Sequence variants of a nanobody modelled against a Pseudonocardia SH3 domain-containing protein

The target was an SH3 domain-containing protein from Pseudonocardia, represented by this sequence: MSADPQAAPPTAPATAPPRTVPVAAGTNLRRGVSVLGPNNIIGAPLPAGSYTALGQCAGGSVTEGNAVNFWWVKISSTHGDGWVSAVRVLEGGNNQPIAGVAELPTVQA

The starting binder was the following nanobody, numbered sequentially rather than by an antibody scheme: QLQLVESGGGLVQAGGSMRLSCAASRNISTYIMGWHRQAPGKQRELVAKIVYDHISFADSVKGRFTISRDNTKNTVYLQMNSLKVEDTAVYYCAAARLKNDWSYWGQGTQVTVSS

Modelled complex:
């Protein structure tokens, strides 16, 4: 007579595949989460398109017109991995993180 | 300047369907394109948005409306199904280069849903 109770399913964090984010044409890919600093820019400005988002964190605030954001998104590109301001990510709200992108530890500018 | 012209509006019975078109005067492939609506006495609201392969909807129209774009014709479409009387509004096509920066607007097309 012994019923072996099934172990509860493991409580693993839900891992969705990395999503893409829409990035504006002419966006600079950066080594850090700030527009400041010498040699911060990696390669030529990015073409318009969707890029795999590797994570996001808070950083320097950027304002362009009505768009303002202190979040930065790490993306994969043909120039390698780097950061873009969430202002240049064409979804979400001002000063809000991008939904469905994992938060990373804060990065030095 | 980017110019936008809506068409396809009119009178439709509740439960019916209608497709709106928005013709752009030049290439729109890098723009955020959106459909807004304004019912009598209400503020204009965004109902659908498309940029590249990313699409979003207001909660009030999810599952009933779809949005698509034909970049070869510089045209955005709003397919409206299962229409309700509360969908009655002037529908505007709009474009933005960055989020929340709707700089280009059409003149609007009336959609009237009768019960």
């Amino acid at each position: 007579m012994s019923a072996d109770p099934q172990a509860a399913p493991p409580t693993a964090p839900a891992t969705a595949p990395p999503r893409t984010v829409p990035v504006a044409a002419g966006t600079n890919l950066r080594r850090g989460v700030s527009v400041l600093g010498p040699n911060n820019i990696i390669g030529a400005p990015l073409p318009a398109g969707s890029y795999t988002a590797l994570g996001q964190c808070a950083g320097g605030s950027v304002t362009e017109g009505n768009a303002v954001n202190f979040w930065w998104v790490k993306i994969s590109s043909t120039h390698g991995d780097g950061w873009v301001s969430a202002v240049r990510v064409l979804e979400g709200g001002n000063n809000q993180p991008i939904a469905g992108v994992a938060e990373l530890p804060t990065v030095q500018a | 300047q980017l110019q936008l012209v809506e068409s396809g509006g009119g009178l439709v019975q509740a439960g019916g369907s209608m497709r709106l078109s928005c013709a752009a005067s030049r290439n729109i492939s890098t723009y955020i394109m959106g459909w807004h609506r304004q019912a009598p006495g209400k503020q204009r609201e965004l109902v659908a948005k498309i940029v590249y392969d990313h699409i979003s909807f207001a909660d009030s129209v999810k599952g009933r409306f779809t949005i698509s774009r034909d970049n070869t014709k510089n045209t955005v479409y709003l397919q409206m199904n299962s229409l309700k009387v509360e969908d009655t509004a002037v529908y505007y096509c709009a474009a933005a280069r960055l989020k929340n920066d709707w700089s280009y607007w059409g003149q609007g097309t009336q959609v009237t849903v009768s019960s």

All structures and changes in binding described here were computed, not measured.

The first design introduced D53E into CDR2 of the binder, where the aspartate had formed a hydrogen bond with target S50. Predicted affinity for the target improved, and the variant became the parent sequence, the best design so far and the basis for subsequent mutations. The glutamate retained the bond to S50. Its extra methylene group may have allowed a more comfortable geometry, although the contacts alone did not explain the gain.

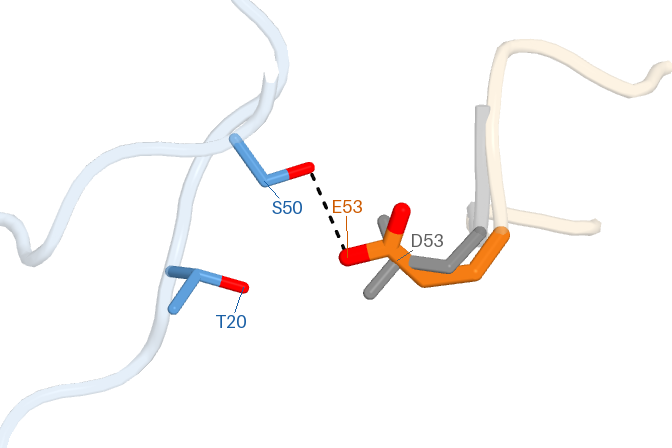
D53E beside target T20 and S50, with the old side chain in gray, the new one in orange and target residues in blue. Only one of the repeated predictions is pictured each time, with dashes for its possible hydrogen bonds; the text follows the consensus of the predictions, so the two can differ.

The mutation V51A shortened a CDR2 side chain that had rested against target P22 and L90. With the alanine in place, the binder was predicted to bind more loosely, and the parent sequence was retained. A51 still reached P22 but no longer met L90. Binder L98 gained a contact with target R88, which apparently did not offset the reduced hydrophobic packing in this background.

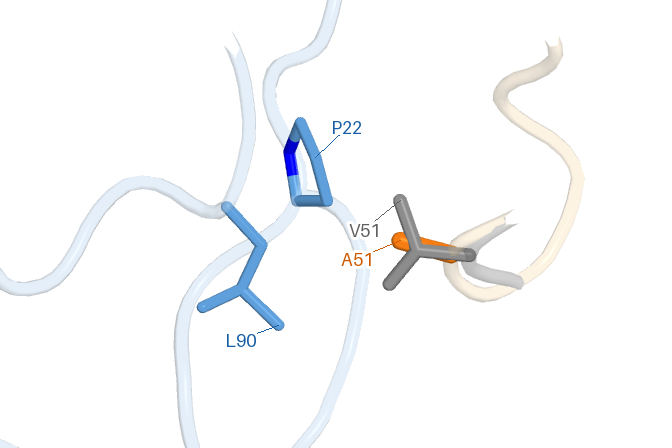
V51A with target P22 and L90.

In CDR3, L98A replaced a leucine that had lain against target E64 and A67. The variant's modelled grip on the target was looser than that of the parent sequence. The alanine made no lasting contact, and neighbouring binder K99 lost its packing with target G92, although binder H54 gained a hydrogen bond to target T20. A methyl group was probably too short to reach the surface that leucine had covered.

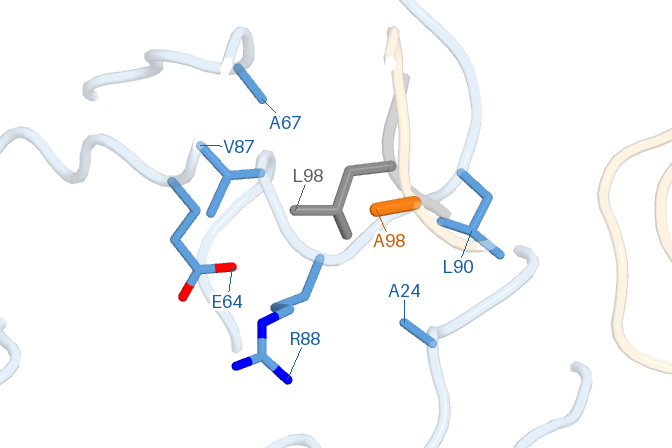
L98A among target E64, A67, V87 and R88.

The next design carried K99L. This CDR3 lysine had hydrogen-bonded to the backbone of target A86, V89 and E91 while packing against V87, E91 and G92. The computed result was far poorer binding. Leucine kept only the packing with E91 and G92, and the contacts of binder Y52 with target V23 and binder L98 with target A67 also disappeared. The mutation seemed to have surrendered the lysine's hydrogen bonds without supplying any new packing in return.

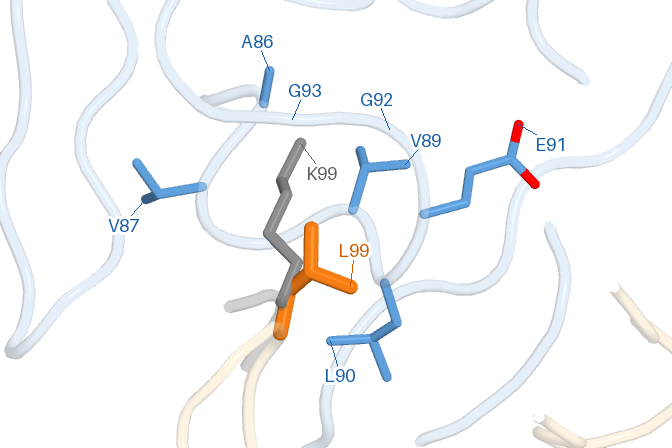
K99L with target A86, V87, V89, E91 and G92.

V51Q placed a longer, polar side chain where the binder's valine had touched target P22 and L90. Once this mutation was made, the binder was expected to hold the target far more loosely than the parent sequence did. No reliable bound arrangement emerged, so new contacts could not be assigned. An amide was plausibly difficult to accommodate against nonpolar side chains that offered it no hydrogen-bonding partner.

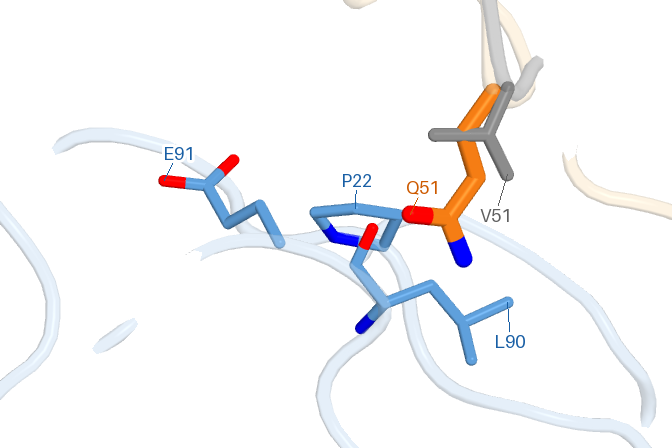
V51Q laid onto the pose of the parent sequence, with target P22 and L90.

H54T altered a CDR2 histidine that had lain along target T20, V21 and P22 and formed a hydrogen bond with S50. Predicted affinity fell sharply, and the variant could not be placed on the target with confidence. The parent structure suggested that a short, branched threonine could not reproduce the way the flat ring covered this strand while also reaching S50.

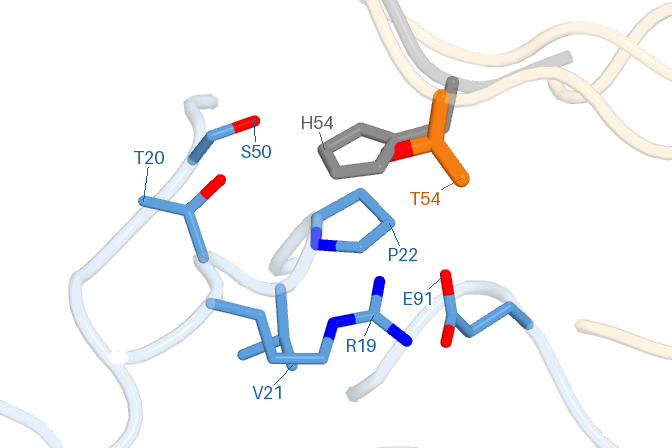
H54T with target T20, V21, P22 and S50.

The mutation D101F exchanged a CDR3 aspartate, hydrogen-bonded to target N66, for an aromatic residue. With this change, the binder bound more weakly in the prediction. The phenylalanine leaned against N66 but could not preserve the hydrogen bond, while binder T30 and L98 lost their contacts with target A48 and A67, respectively. A polar partner appeared to suit this loop asparagine better than a bulky hydrophobic one.

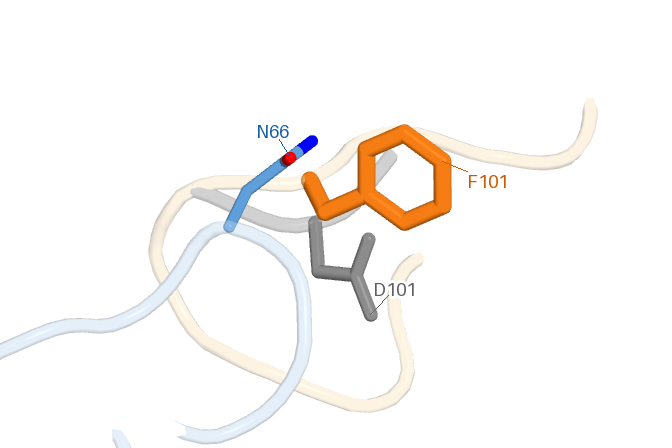
D101F beside target N66.

Y52F removed the hydroxyl from a CDR2 tyrosine that had contacted target P22, V23, A48, G49 and L90 and hydrogen-bonded to the V23 backbone. The variant's predicted grip was far looser than before, and its position on the target was uncertain. Because phenylalanine preserved the ring, the result pointed to the hydroxyl, and probably its backbone hydrogen bond, as an anchor for the loop.

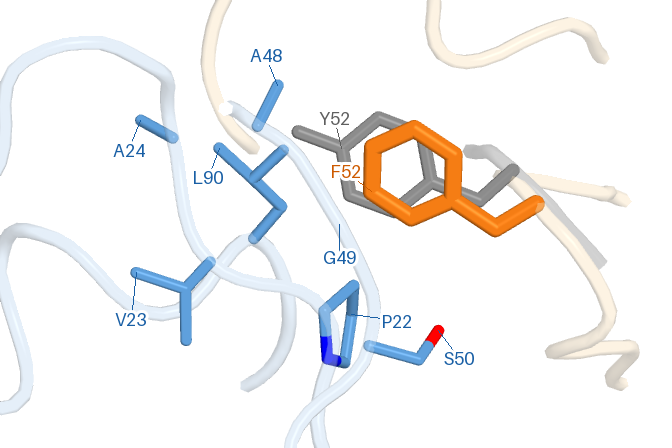
Y52F among target P22, V23, A48, G49 and L90.

K99P substituted proline for the binder lysine that had bonded to the backbone of target A86, V89 and E91 and rested against V87, E91 and G92. The computed outcome was improved binding, and K99P joined D53E in the parent sequence. Proline lacked the lysine's hydrogen bonds but packed against V87, V89, L90 and E91. Binder D101 added packing with target N66, whereas binder T30 lost target A48. Unlike leucine, the compact ring engaged the hydrophobic residues of this segment, and it may also have stiffened CDR3 in a suitable conformation.

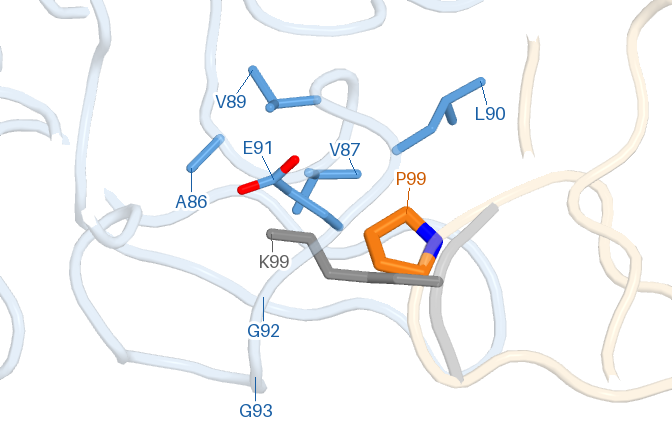
K99P with target V87, V89, L90 and E91.

In the new parent sequence, V51L enlarged the binder valine that sat against target P22 and L90. Once leucine was introduced, the binder was expected to hold the target much less tightly. The prediction gave no dependable picture of the complex. Since leucine was also hydrophobic, its greater length or different branching was the likely difficulty, which suggested that polarity had not been the only problem with glutamine.

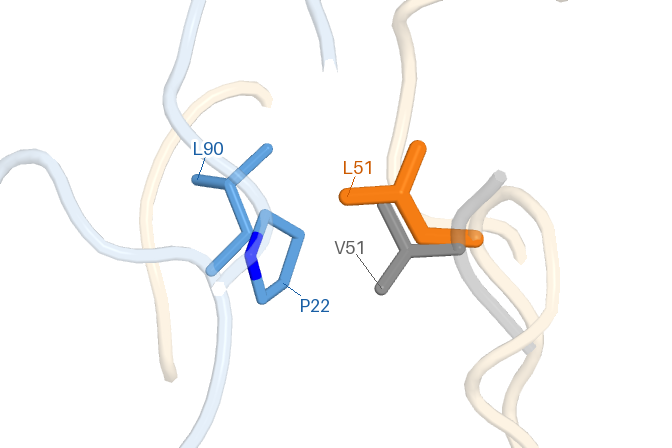
V51L with target P22 and L90.

H54Y put a larger ring in place of the binder histidine that covered target T20, V21 and P22 and bonded to S50. Modelled affinity worsened. The tyrosine packed against all of these residues and formed hydrogen bonds with T20, S50 and the backbone of T20 and V21, while binder D101 gained a bond to the backbone of target N66. However, binder V51 lost target P22, and binder Y52 lost its packing with target V23. The larger ring may therefore have made its own contacts at the expense of its CDR2 neighbours.

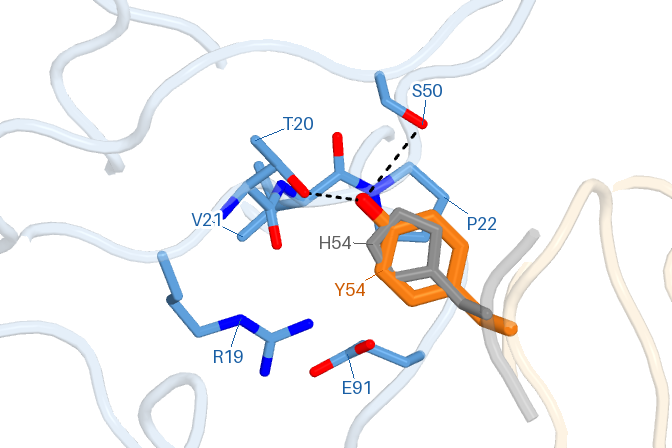
H54Y alongside target T20, V21, P22 and S50.

The mutation E53F replaced the binder glutamate that had hydrogen-bonded to target S50. With phenylalanine at this position, the binder was predicted to bind far more loosely. The ring merely rested on S50, and binder Y52 no longer packed against target V23. As both aspartate and glutamate had bonded to the serine, the loss of a hydrogen-bond acceptor was a likely cause.

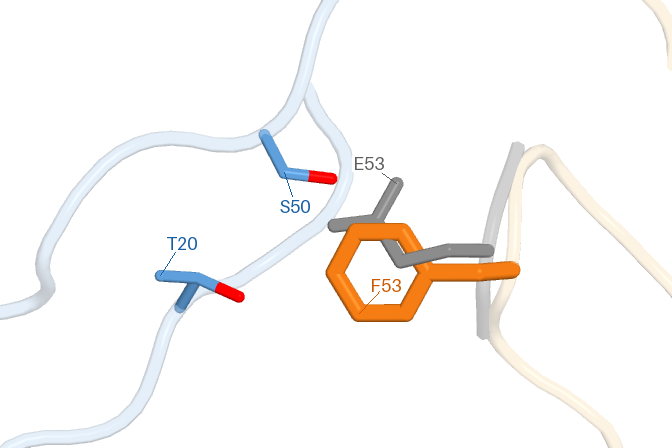
E53F beside target T20 and S50.

L98K introduced a positive charge where the CDR3 leucine had touched target E64 and A67. The variant's computed grip was much weaker than that of the parent sequence. The lysine formed a salt bridge with E64 but also came close to the similarly charged target R88. In addition, binder P99 lost target V87 and V89, and binder D101 lost its hydrogen bond to target N66. Repulsion and a disturbed loop probably outweighed the new ion pair.

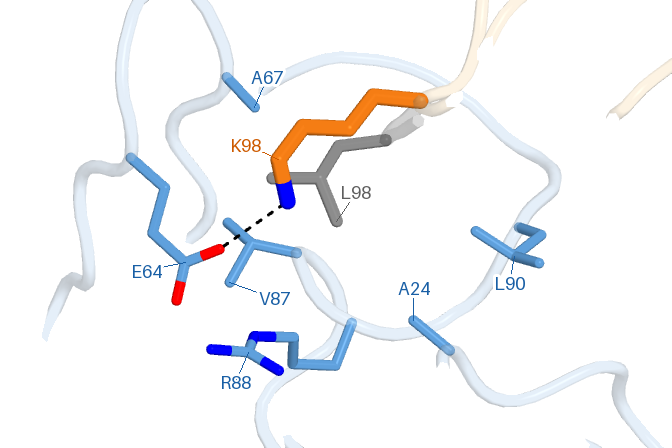
L98K with target E64, A67, V87 and R88.

In CDR1, I32L changed the branching of a side chain that had packed against target L90. The predicted result was stronger binding, and I32L was carried forward with D53E and K99P. The leucine itself only grazed L90. Elsewhere, binder T30 regained target A48, and binder Y52 acquired a hydrogen bond to the backbone of target G49 while losing its packing with V23. The benefit thus seemed indirect, perhaps arising from a small adjustment in how CDR1 and CDR2 sat on the target.

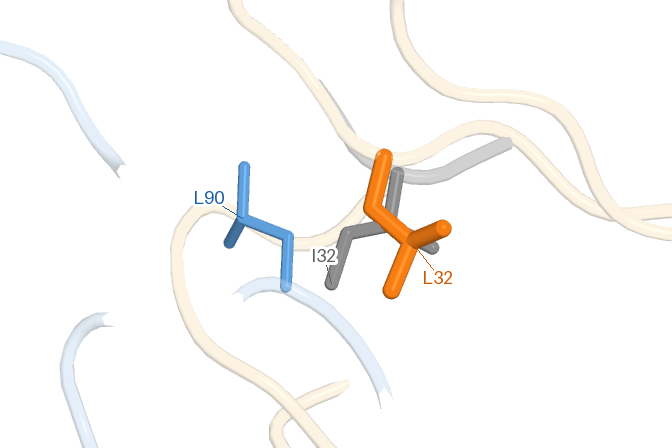
I32L beside target L90.

V51M placed a long, flexible side chain at the binder position where valine met target P22 and L90. After this mutation, the binder was expected to grip the target far more loosely than the parent sequence did. No trustworthy binding orientation was obtained. Together with the glutamine and leucine variants, this implied that the site had little room for anything longer than valine, whatever its polarity.

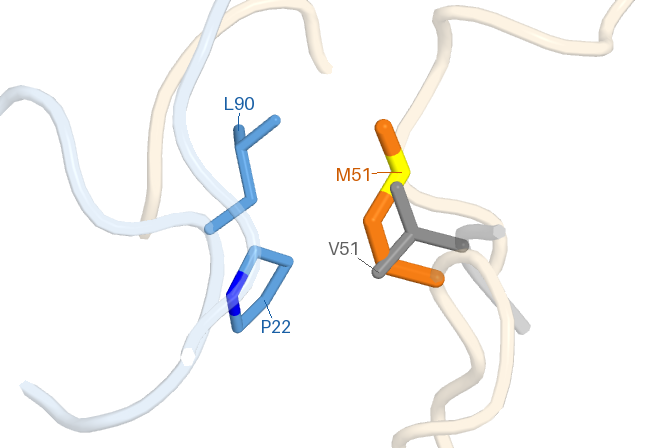
V51M with target P22 and L90.

Y52L replaced the binder tyrosine, which now lay against target P22, A48, G49 and L90 and bonded to the backbone of V23 and G49. Predicted affinity dropped steeply. Leucine retained only the packing with P22 and G49. It presumably lacked both the breadth to span A48 and L90 and the hydroxyl whose importance Y52F had suggested.

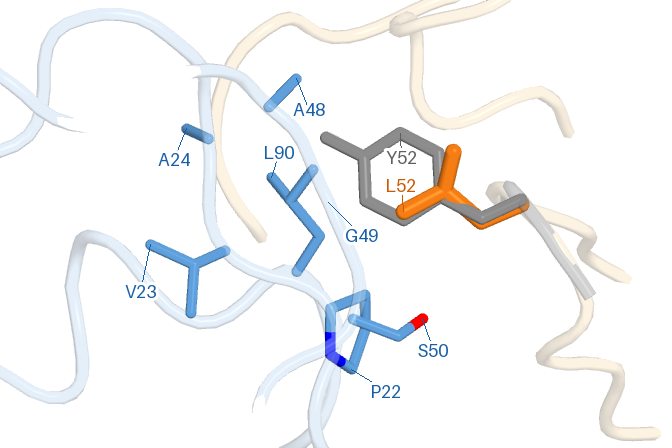
Y52L among target P22, V23, A48, G49 and L90.

V51A was then made in the parent sequence containing I32L, D53E and K99P, in which the binder valine still touched target P22 and L90. With alanine in place, the binder was predicted to bind about as before, and the parent sequence was kept. This time A51 reached both P22 and L90. Binder Y52 recovered its packing with target V23 but lost its bond to G49, binder H54 bonded to target T20, and binder L98 touched target R88. The contrast with the earlier V51A design suggested that the altered background let a smaller residue settle against L90, although the roles of I32L and K99P could not be separated.

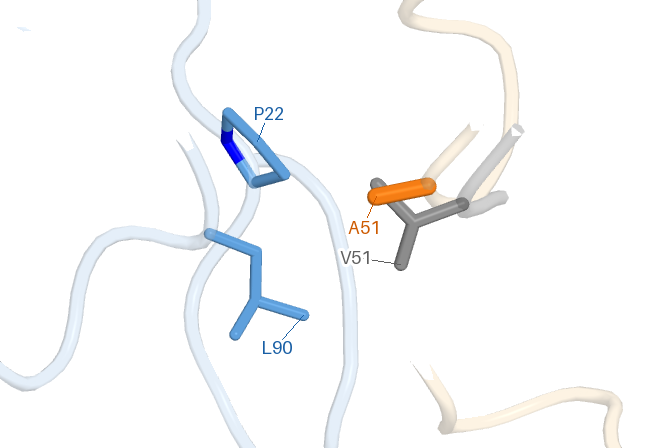
V51A in the later parent sequence, with target P22 and L90.

The best design overall combined I32L, D53E and K99P. It had a confidently modelled interface and was predicted to bind far better than the starting nanobody. Its sequence was: QLQLVESGGGLVQAGGSMRLSCAASRNISTYLMGWHRQAPGKQRELVAKIVYEHISFADSVKGRFTISRDNTKNTVYLQMNSLKVEDTAVYYCAAARLPNDWSYWGQGTQVTVSS

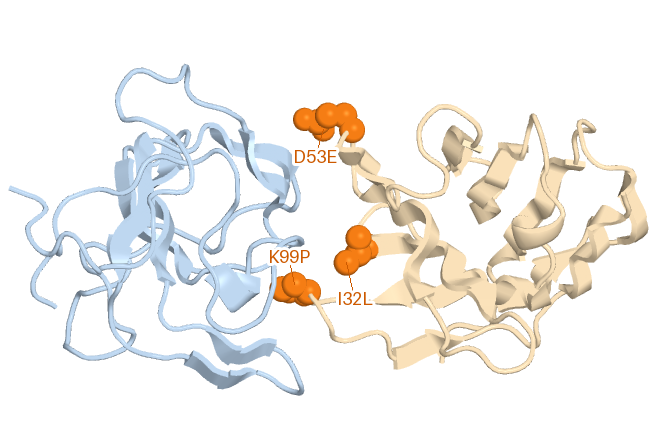
The whole final complex, with the target in pale blue, the binder in pale orange and the side chains changed by I32L, D53E and K99P as orange spheres.

Taken together, the predictions favored a closely fitted CDR2 against target T20 to V23, A48 to S50 and L90. Binder position 52 called for tyrosine, with a ring for packing and a hydroxyl for the target backbone. Position 51 needed a small hydrophobic residue, with valine the dependable choice and alanine tolerated only in the later background. Position 53 favored an acceptor for target S50, glutamate more than aspartate, and position 54 favored histidine over both smaller threonine and larger tyrosine.

In CDR3, the predictions favored an uncharged leucine at position 98 against target E64, proline at 99 against target V87, V89 and L90, and aspartate at 101 as a polar partner for target N66. Binder N100 also bonded to the backbone of target G92 in the best design, but was never varied. In CDR1, leucine was preferred to isoleucine at position 32 despite making little direct contact. The changes to avoid were side chains longer than valine at 51, loss of the hydroxyl at 52, phenylalanine in place of the acids at 53 and 101, truncation or a positive charge at 98 near target R88, and leucine at 99. Added hydrogen bonds or a salt bridge brought no predicted benefit in the H54Y and L98K designs, in which neighbouring binder residues lost their own contacts.